Engineer: The target is the chemotaxis protein CheX from a Deltaproteobacteria bacterium, and the binder is an antibody Fv.
Target sequence: MKDAISEVLETMFFMFVDFDGDCPGDHYSDCESFISLKNNKGRVDIAFKVREEFARMISANLLGLDELDVTQEDMEDTMKEFANMVGGNYKARFDVNNQWELGIPQFRNLTGTSGDPADAGLLFFCFGRSMGKVEWWNRAC
Starting binder, heavy then light variable domain: VH: EVQLQESGPGLVKPSQSLSLTCTVTGYSITRRYSWNWLRQLPGNKLEWMGYITFKGETSYNPSLKRRISITRDTSKNQFFLQLNSVTTEDTATYYCARSTYGGIIGLDYWGQGTSVTVSS VL: DIQMTQTTSSLSASLGDRVTISCRASQDIIKNLNWYQQKPDGTVKLLIYYAFLLYSGVPSRFSGSGSGTDYSLTISNLDQDDIATYFCQQSLELPLTFGGGTKLEIK

A model of the two together, with the target as the first chain:
């Protein structure tokens, strides 16, 4: 997961992020993009939960805009594309026989914190104070 | 849903100007992205002709420079192709398409295409 | 200008087969390569961008690979709907340029 996020952010968004303990201690998320990988054996659900500053920064970088010109719709579209890019990159690293189907990304605003990472992967990432996390779950059919 | 639709005359005489309209629905052409014209010449030869950005900035294929003009009417959410001094070699299917700034994602929405014949 | 070459202009295969379509750039394009599907009715769809990233909603039986000057599109488990012409396109620099296309027929 870490390598997929790094590669996408570096190549598509021109950003070099820090992970986990190198990130600031205060963490909250303003929005989420979500994508699934599925086959006949199960699915992998992936959620990207980020601060608005992170969503705005990746949008500005992808679209070639100043951050002040980024709109809410730009952030929604970019967060969906980010999920597609990381999901596709992650898939490419393990699905050598192309047996998994990449789903359509979804977006929502977050109004509270939730998420139980009991059986989930969890990774924090940041660019300065622009913060996010990824949570992913392996689920049986 | 973002949709693009080409329209214009299907027949143009040599030495005249070719004028096409792309009508965009489901997304404002002034909000984001680049708005492209392409054509498919005989033999499956796809050629990028040029674009106009959401800011109104244009870029053209050097092979068509001095003959091509891309403009827009933001009130109608339309952008236009004008190709001057056409010859029979300009006979093609013409497409309009959307791309991200810088082209990272590519041409993600295409019109259906419109056939244009240049003939006497 | 960067020239894009698809050496195979036509390809025939059976339902359920796996096929690979090749594309070569005249210079290193650093994975700035897209793949498009043109159906017989002229409808064009984006399949793959950045050499291997699947466009949203495209079936995963489509996959892309390659680096430098050499790229390929692989279609697994061929379906009747895969009858189309496939084009590669470089996005490193303007003018954007396309390969000559590979027409896929299923027998």
């Amino acid at each position: 997961m870490k390598d997929a996020i790094s590669e996408v952010l570096e190549t598509m968004f021109f950003m070099f992020v820090d992970f986990d303990g190198d990130c600031p201690g205060d963490h909250y998320s303003d929005c989420e993009s979500f994508i699934s990988l599925k086959n006949n054996k199960g699915r992998v659900d992936i959620a990207f939960k980020v601060r608005e500053e992170f969503a705005r920064m990746i949008s500005a970088n992808l679209l070639g805009l100043d951050e002040l010109d980024v709109t809410q719709e730009d952030m929604e579209d970019t967060m969906k594309e980010f999920a597609n890019m990381v999901g596709g990159n992650y898939k490419a690293r393990f699905d050598v026989n192309n047996q998994w189907e990449l789903g359509i990304p979804q977006f929502r605003n977050l109004t509270g914190t939730s998420g139980d990472p009991a059986d989930a992967g969890l990774l924090f990432f940041c660019f300065g104070r622009s913060m996010g996390k990824v949570e992913w779950w392996n689920r049986a059919c | 849903e973002v949709q693009l639709q080409e329209s214009g005359p299907g027949l143009v005489k040599p030495s005249q100007s070719l004028s096409l309209t792309c009508t965009v629905t489901g997304y404002s052409i002034t909000r984001r992205y680049s708005w492209n014209w392409l054509r498919q010449l005989p033999g499956n030869k796809l050629e990028w002709m040029g674009y106009i950005t959401f800011k109104g900035e244009t870029s053209y294929n050097p092979s068509l420079k001095r003959r091509i003009s891309i403009t827009r009417d933001t009130s109608k959410n339309q952008f236009f192709l004008q190709l001057n001094s056409v010859t029979t070699e300009d006979t093609a299917t013409y497409y309009c398409a959307r791309s991200t700034y810088g082209g990272i994602i590519g041409l993600d929405y295409w019109g259906q295409g419109t056939s244009v014949t240049v003939s006497s | 200008d960067i020239q894009m070459t698809q050496t195979t202009s036509s390809l025939s295969a059976s339902l359920g087969d796996r096929v690979t379509i090749s594309c070569r750039a005249s210079q290193d394009i650093i994975k700035n390569l897209n793949w498009y599907q043109q159906k017989p009715d002229g409808t064009v769809k984006l399949l793959i961008y950045y050499a291997f990233l699947l466009y949203s909603g495209v079936p995963s039986r489509f996959s892309g690979s390659g680096s430098g000057t050499d790229y390929s599109l692989t279609i697994s488990n061929l379906d009747q709907d895969d009858i189309a012409t496939y084009f590669c396109q470089q996005s490193l620099e303007l003018p954007l340029t396309f390969g000559g296309g590979t027409k896929l027929e299923i027998k």

Analyst: Everything said here about structure or binding is computed, and no experiment has yet checked any of it.

Engineer: Counting residues straight along each chain, and leaving the target's residues without a prefix, take the first round: H:G102R/L:I30R, one change in CDR-H3 and one in CDR-L1. What is the expected binding outcome?

Analyst: Probably improved binding, so both changes enter the template. The contacts explain little of it. H:G102 has no lasting contact with the target, and H:R102 only grazes the target's F14. L:30 touches nothing steadily before or after. Elsewhere, H:I105 gains packing against M85, while H:R32 loses its packing against D74. One possible reason is general: the added positive charges may suit a target surface rich in acidic residues.

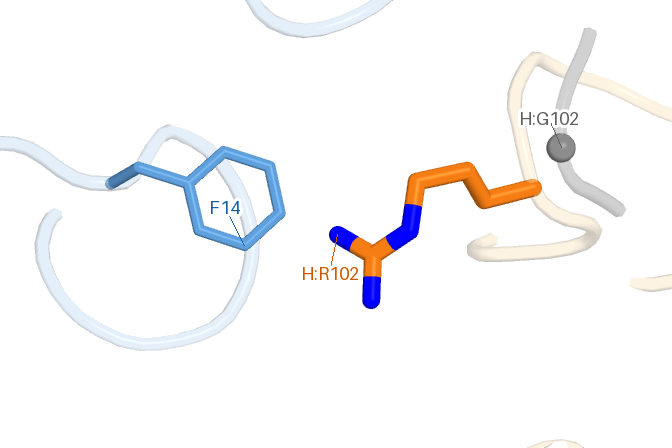
Close-up of H:G102R, with the old side chain in gray, the new one in orange and the target's F14 in blue. Each close-up shows one of several predicted models, with close polar atoms joined by dashes; the discussion ignores those that don't recur across predictions.

Engineer: Next is H:R31H/H:I104K, in CDR-H1 and CDR-H3. True or false: it makes the binder a weaker binder of the target?

Analyst: False; it is predicted to become a much stronger binder, and both changes are carried forward. H:R31 pairs with the acidic E73 and D74, and H:H31 gives that up. H:I104 lies against M12, F14 and L62. H:K104 stays against M12 and F14 and adds a side-chain hydrogen bond to the backbone of T11. The whole binder also resettles: H:K55 now bonds to the backbone of G64, and L:R30 reaches E7 and forms a salt bridge with E10. In exchange, H:R32 loses L63 and the backbone of D69, and L:Y49 loses M85. Lysine plausibly helps because its long chain can lie on greasy residues while its charged end finds a polar partner, but the round doesn't separate the two changes.

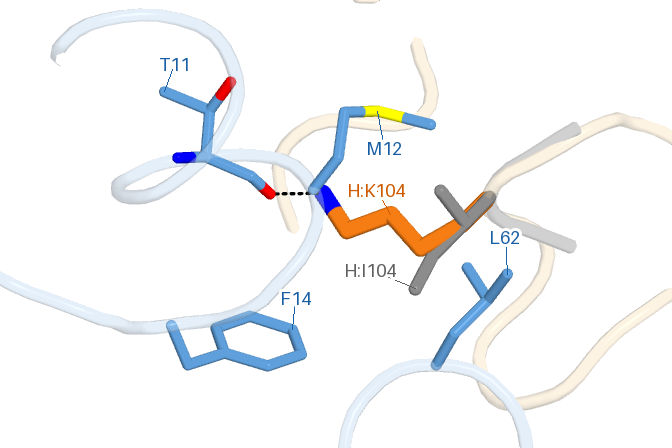
Close-up of H:I104K, with the target's T11, M12, F14 and L62.

Engineer: Now H:F54L/H:Y101D, in CDR-H2 and CDR-H3. Does it make this binder a weaker binder of the target?

Analyst: Yes, weaker, according to the prediction, so the template stays as it is. H:L54 still rests on L65, as H:F54 does. H:Y101 sits against L63 and G64, whereas H:D101 keeps only G64. The bond from H:K55 to the backbone of G64 disappears too. A likely reason is that a small, charged aspartate is a poor neighbor for the greasy L63, though a share from H:F54L can't be excluded.

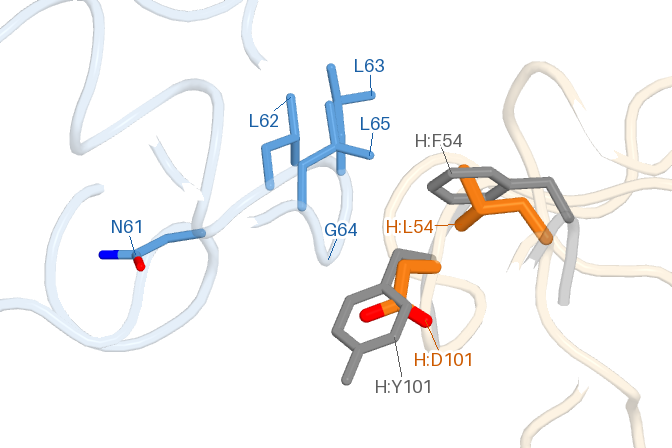
Close-up of H:Y101D and H:F54L, with the target's N61, L62, L63, G64 and L65.

Engineer: What is the expected binding outcome of H:K55S/L:K31H, in CDR-H2 and CDR-L1?

Analyst: Probably improved binding, and both changes join the template. H:S55 has no lasting contact, so the bond to the backbone of G64 is gone. L:K31 forms a salt bridge with E7 and lies along N89, but it also sits near R93, another positive charge. L:H31 keeps a hydrogen bond to E7. Around them, H:I105 gains L62 and L:Y50 gains a hydrogen bond to E7. Easing the repulsion from R93 while keeping a link to E7 may be what helps.

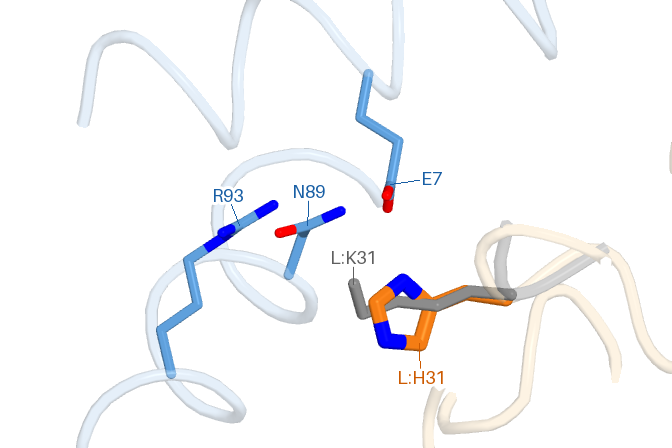
Close-up of L:K31H, with the target's E7, N89 and R93.

Engineer: True or false: H:S55K/L:E93S, in CDR-H2 and CDR-L3, makes the binder a weaker binder of the target?

Analyst: False; its predicted binding barely shifts, and the template is kept. H:K55 regains the hydrogen bond to the backbone of G64 that H:S55 lacks. L:93 has no lasting contact as glutamate or as serine. The recovered bond may be worth little because it lies at an exposed spot, where lysine gives up water to make it.

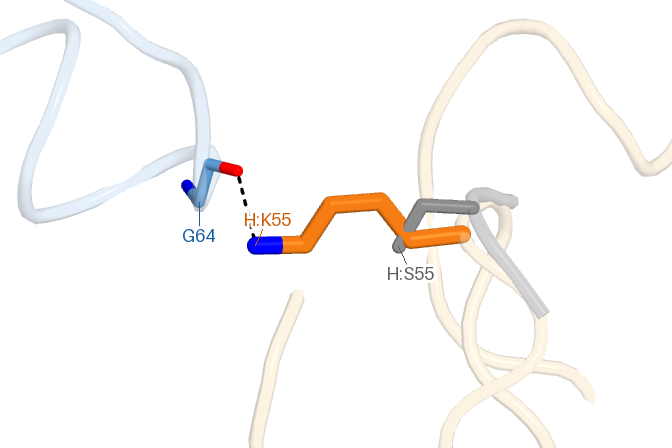
Close-up of H:S55K, with the target's G64.

Engineer: Does H:Y101F/L:L92F, in CDR-H3 and CDR-L3, make this binder a weaker binder of the target?

Analyst: No, binding is predicted to be about unchanged, and the template stays. H:F101 holds L63 and G64 as H:Y101 does, and adds L62. L:L92 packs against T11, while L:F92 hardly meets it. L:R30 picks up a salt bridge with E7. Phenylalanine keeps the aromatic ring, which is probably the part of H:Y101 that matters here, since its hydroxyl has no listed partner.

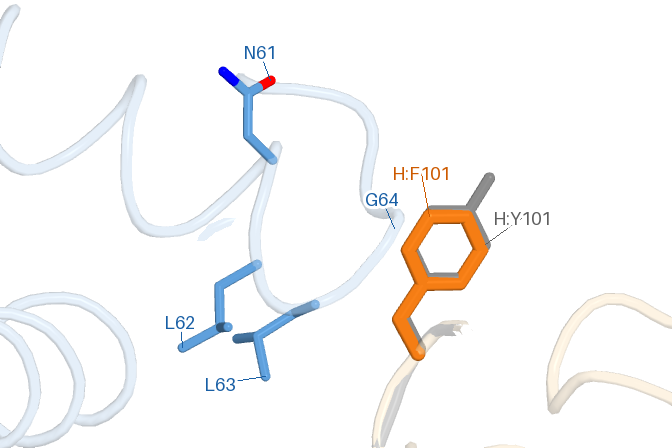
Close-up of H:Y101F, with the target's N61, L62, L63 and G64.

Engineer: What is the expected binding outcome of H:S55K/H:L107F, in CDR-H2 and CDR-H3?

Analyst: Probably unchanged binding, so neither change is kept. H:K55 again bonds to the backbone of G64. H:107 has no lasting contact as leucine or phenylalanine, which fits its tolerance of a bulkier side chain. H:I105 loses L62, with no clear predicted cost overall.

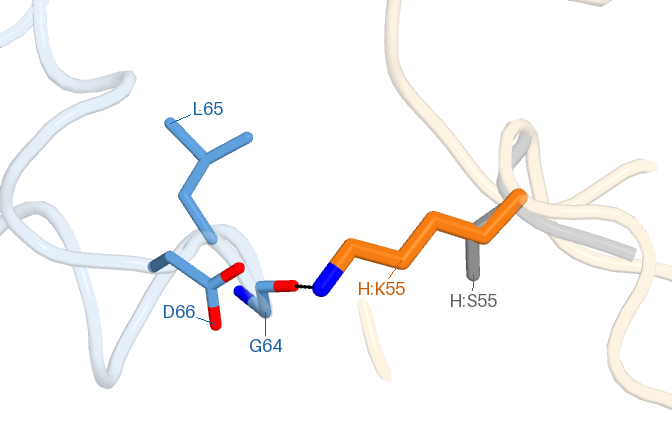
Close-up of H:S55K, with the target's G64, L65 and D66.

Engineer: Consider L:Y49K/L:Y50L, at the last framework position before CDR-L2 and the first position within it. True or false: it makes the binder a weaker binder of the target?

Analyst: True; it is predicted to become much weaker, and the template stands. L:Y49 packs against E81 and hydrogen-bonds to it, and L:K49 replaces that with a salt bridge. L:Y50 lies against V8, M12 and M85 and hydrogen-bonds to E7 and N89. L:L50 keeps only M12 and M85. Nearby, H:K104 loses F14 and L:L53 loses M85. Leucine is greasy enough for the methionines but has no polar group for E7 or N89, which may account for part of the drop.

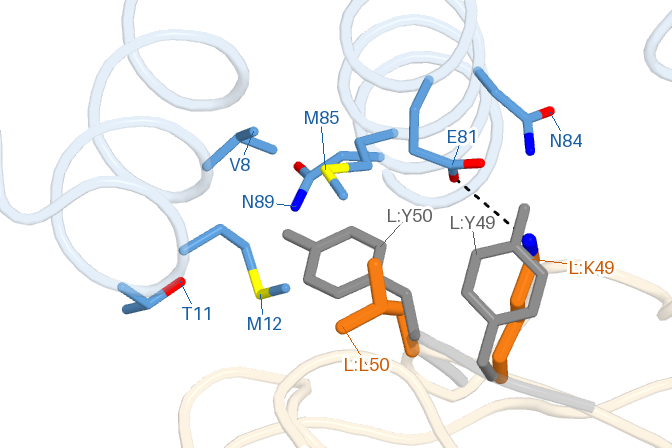
Close-up of L:Y50L and L:Y49K, with the target's V8, T11, M12, E81, N84, M85 and N89.

Engineer: Does H:S55K/L:Y55Q, in CDR-H2 and CDR-L2, make this binder a weaker binder of the target?

Analyst: No, binding is predicted to stay about the same, and the template does too. H:K55 makes its bond to the backbone of G64 once more. L:55 has no lasting contact as tyrosine or glutamine, so swapping an aromatic side chain for a polar one there probably costs little.

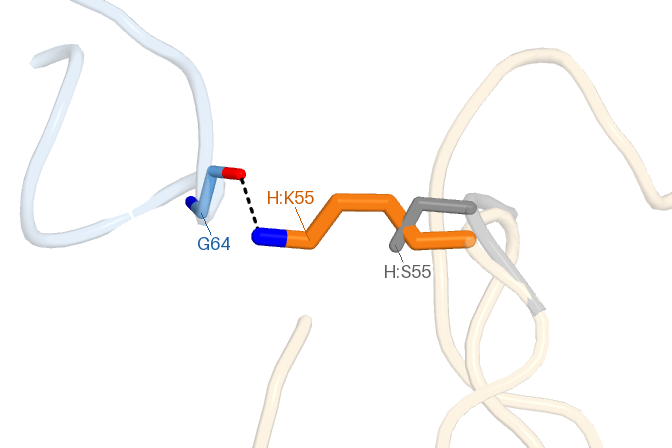
Close-up of H:S55K, with the target's G64.

Engineer: What is the expected binding outcome of H:R32I/L:L53T, in CDR-H1 and CDR-L2?

Analyst: Probably much diminished binding; the template is unchanged. In it, H:R32 forms a salt bridge with D74 and packs against L65, while L:L53 covers N84 and M85. The model can't place the altered binder reliably, so its new contacts can't be read. Isoleucine has no charge to pair with D74, which is a plausible cause, but threonine also trims the greasy surface at L:53, and the round doesn't separate them.

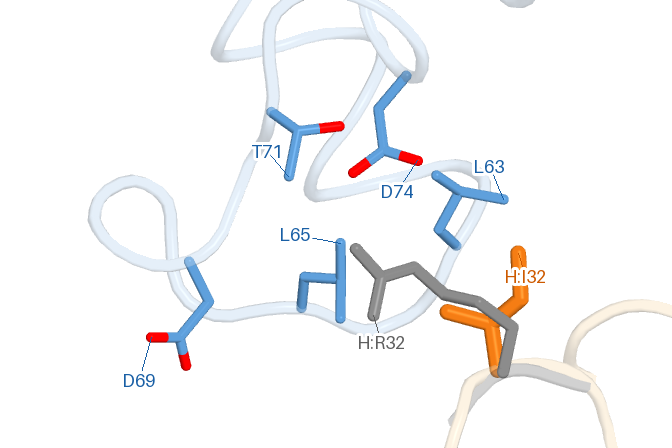
Close-up of H:R32I, with the variant laid onto the earlier design's pose and the target's L63, L65, D69, T71 and D74.

Engineer: True or false: L:Y49E/L:L92V, in the framework beside CDR-L2 and in CDR-L3, makes the binder a weaker binder of the target?

Analyst: True; much weaker, by the prediction, and the template remains. L:Y49 packs against and hydrogen-bonds to E81, but L:E49 puts a second negative charge beside it. L:V92 loses T11. Repulsion at E81 is the likelier culprit, because L:L92F also gave up most of its hold on T11 without a predicted penalty.

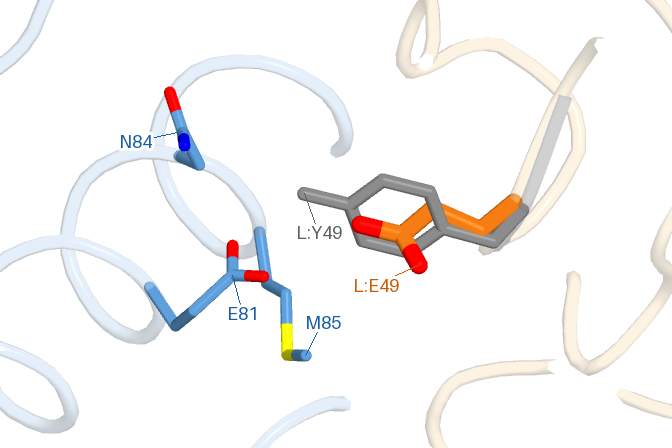
Close-up of L:Y49E, with the target's E81, N84 and M85.

Engineer: Does H:Y101W/L:Y50Q, in CDR-H3 and CDR-L2, make this binder a weaker binder of the target?

Analyst: Yes, weaker, as modelled, so the template is kept. H:W101 still covers L63 and G64, just as H:Y101 does. The visible loss is at L:50, where glutamine touches only M12; the packing on V8 and M85 and the hydrogen bonds to E7 and N89 are gone. Glutamine lacks the broad aromatic ring that suits this greasy patch, though strain from the larger tryptophan can't be ruled out.

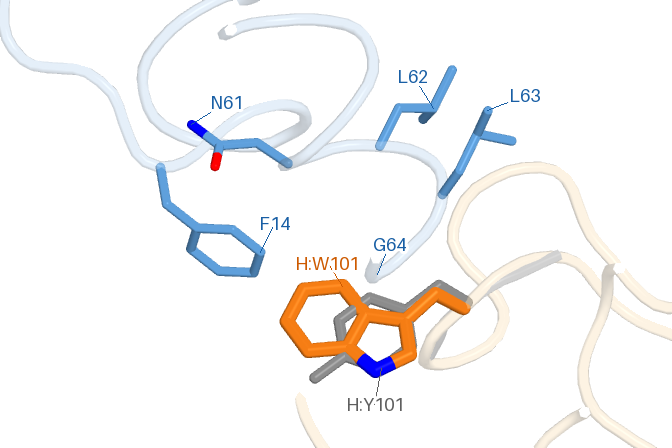
Close-up of H:Y101W, with the target's F14, N61, L62, L63 and G64.

Engineer: What is the expected binding outcome of H:R102S/L:Y50F, in CDR-H3 and CDR-L2?

Analyst: Probably diminished binding, and the template holds. H:S102 still meets F14, as H:R102 does. L:F50 keeps V8, M12 and M85 but loses the hydrogen bonds to E7 and N89, while L:H31 gains packing against E7. Phenylalanine differs from tyrosine only in lacking the hydroxyl, so that group may matter; the lost positive charge at H:102 could also contribute.

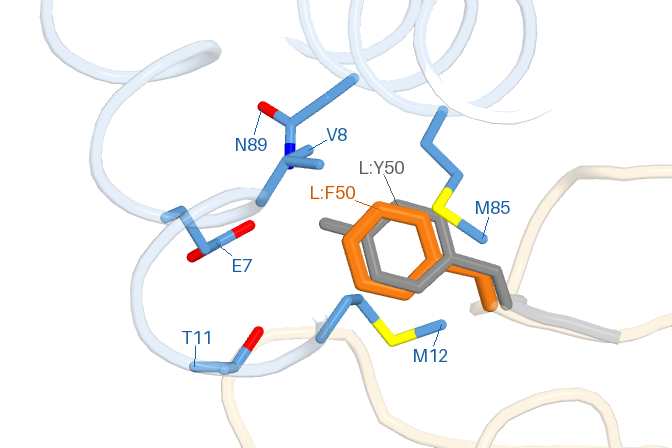
Close-up of L:Y50F, with the target's E7, V8, T11, M12, M85 and N89.

Engineer: True or false: L:R30V/L:Y50N, in CDR-L1 and CDR-L2, makes the binder a weaker binder of the target?

Analyst: True; it is predicted to become weaker, and the template stays. L:V30 still lies against E7 and T11 but can't form the salt bridge that L:R30 has with E10. L:N50 has only marginal contact with M12 and M85, and loses V8, E7 and N89. Further off, H:I105 loses L62, and L:N32 and L:L92 lose T11. A lost charge and a much smaller side chain both point the same way, so the blame can't be divided.

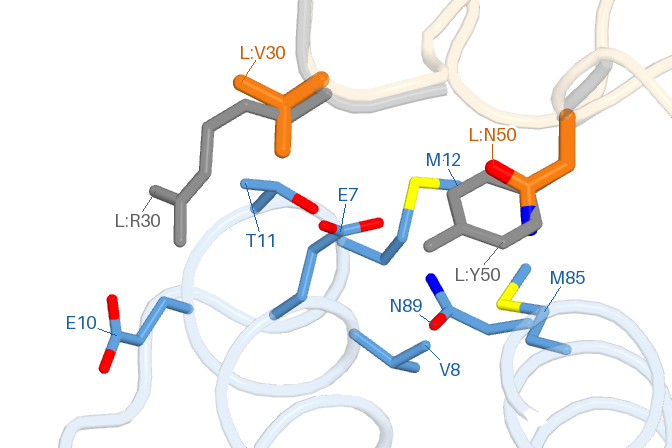
Close-up of L:Y50N and L:R30V, with the target's E7, V8, E10, T11, M12, M85 and N89.

Engineer: Does L:Y50M/L:L53F, both in CDR-L2, make this binder a weaker binder of the target?

Analyst: Yes, much weaker, by the prediction, and the template is retained. L:M50 keeps only M12. L:F53 gives up N84, holds M85 and spreads onto V8 and M12, ground that L:Y50 covers in the template. The binder settles differently: H:H31 now meets E73 and H:R32 reaches the backbone of D69, but H:K104 loses the backbone of T11 and H:I105 loses L62 and M85. The bulkier phenylalanine may be crowding L:50 and pushing the binder out of place.

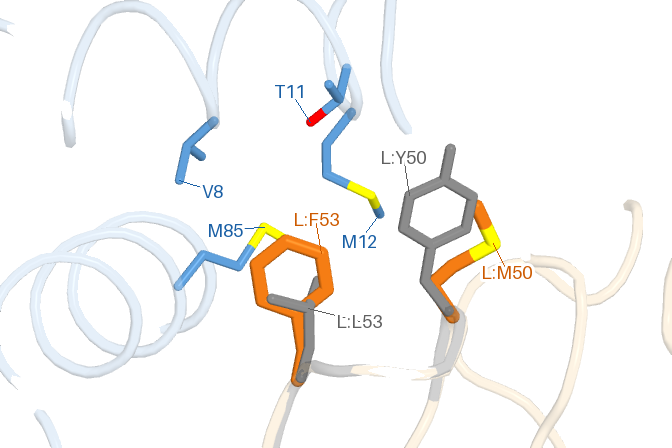
Close-up of L:Y50M and L:L53F, with the old binder laid onto the new pose and the target's V8, T11, M12 and M85.

Engineer: What is the expected binding outcome of H:K104Y/H:I105Q, neighbors in CDR-H3?

Analyst: Probably diminished binding, so the template survives. H:Y104 keeps M12 but loses F14 and the bond to the backbone of T11. H:I105 nestles against L62, E81 and M85, whereas H:Q105 has only a faint touch on E81. H:Y101 also loses L63. Polar glutamine is a poor match for L62 and M85, though the loss of lysine next door may matter as much.

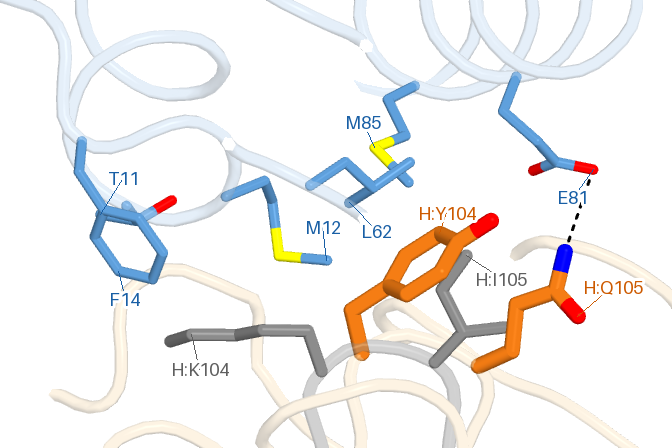
Close-up of H:K104Y and H:I105Q, with the target's T11, M12, F14, L62, E81 and M85.

Engineer: Which design is the best overall, then?

Analyst: The one reached with H:K55S/L:K31H. It carries H:R31H, H:K55S, H:G102R, H:I104K, L:I30R and L:K31H, and is predicted to bind far better than the start.
Best design, heavy then light variable domain: VH: EVQLQESGPGLVKPSQSLSLTCTVTGYSITHRYSWNWLRQLPGNKLEWMGYITFSGETSYNPSLKRRISITRDTSKNQFFLQLNSVTTEDTATYYCARSTYRGKIGLDYWGQGTSVTVSS VL: DIQMTQTTSSLSASLGDRVTISCRASQDIRHNLNWYQQKPDGTVKLLIYYAFLLYSGVPSRFSGSGSGTDYSLTISNLDQDDIATYFCQQSLELPLTFGGGTKLEIK

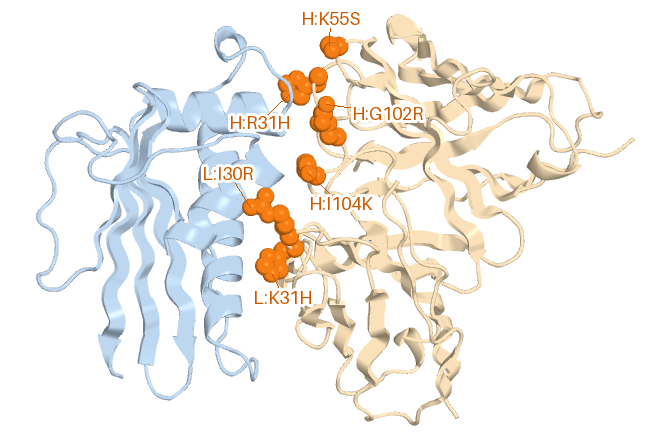
The whole final complex, with the target in pale blue, the binder in pale orange and the side chains that differ from the start as orange spheres.

Engineer: What does this target want from a binder?

Analyst: The predictions favor a greasy center with charged and polar contacts around it. L:50 stands out: leucine, glutamine, phenylalanine, asparagine and methionine all come out worse than tyrosine, though always alongside another change. Tyrosine offers both a ring for V8, M12 and M85 and a hydroxyl for E7 and N89. Beside it, L:49 also favors tyrosine against E81; lysine and glutamate both sit in much weaker designs. Leucine looks best so far at L:53, with the same caution about partners.

On the heavy chain, H:101 wants an aromatic side chain against L63 and G64; phenylalanine does as well as tyrosine, while aspartate appears in a weaker design. H:105 favors a greasy side chain for L62 and M85, and H:104 a lysine that spans M12, F14 and the backbone of T11. Arginine at H:32 suits D74, and arginine at L:30 suits E10. Histidine at L:31 keeps E7 without crowding R93 with a full positive charge.

H:55 is forgiving: lysine repeatedly regains a bond there with no predicted gain. H:107, L:55 and L:93 also tolerate the changes tried. What to avoid is negative charge near E81, small or purely polar side chains over the methionines, and the loss of positive charge facing the acidic residues.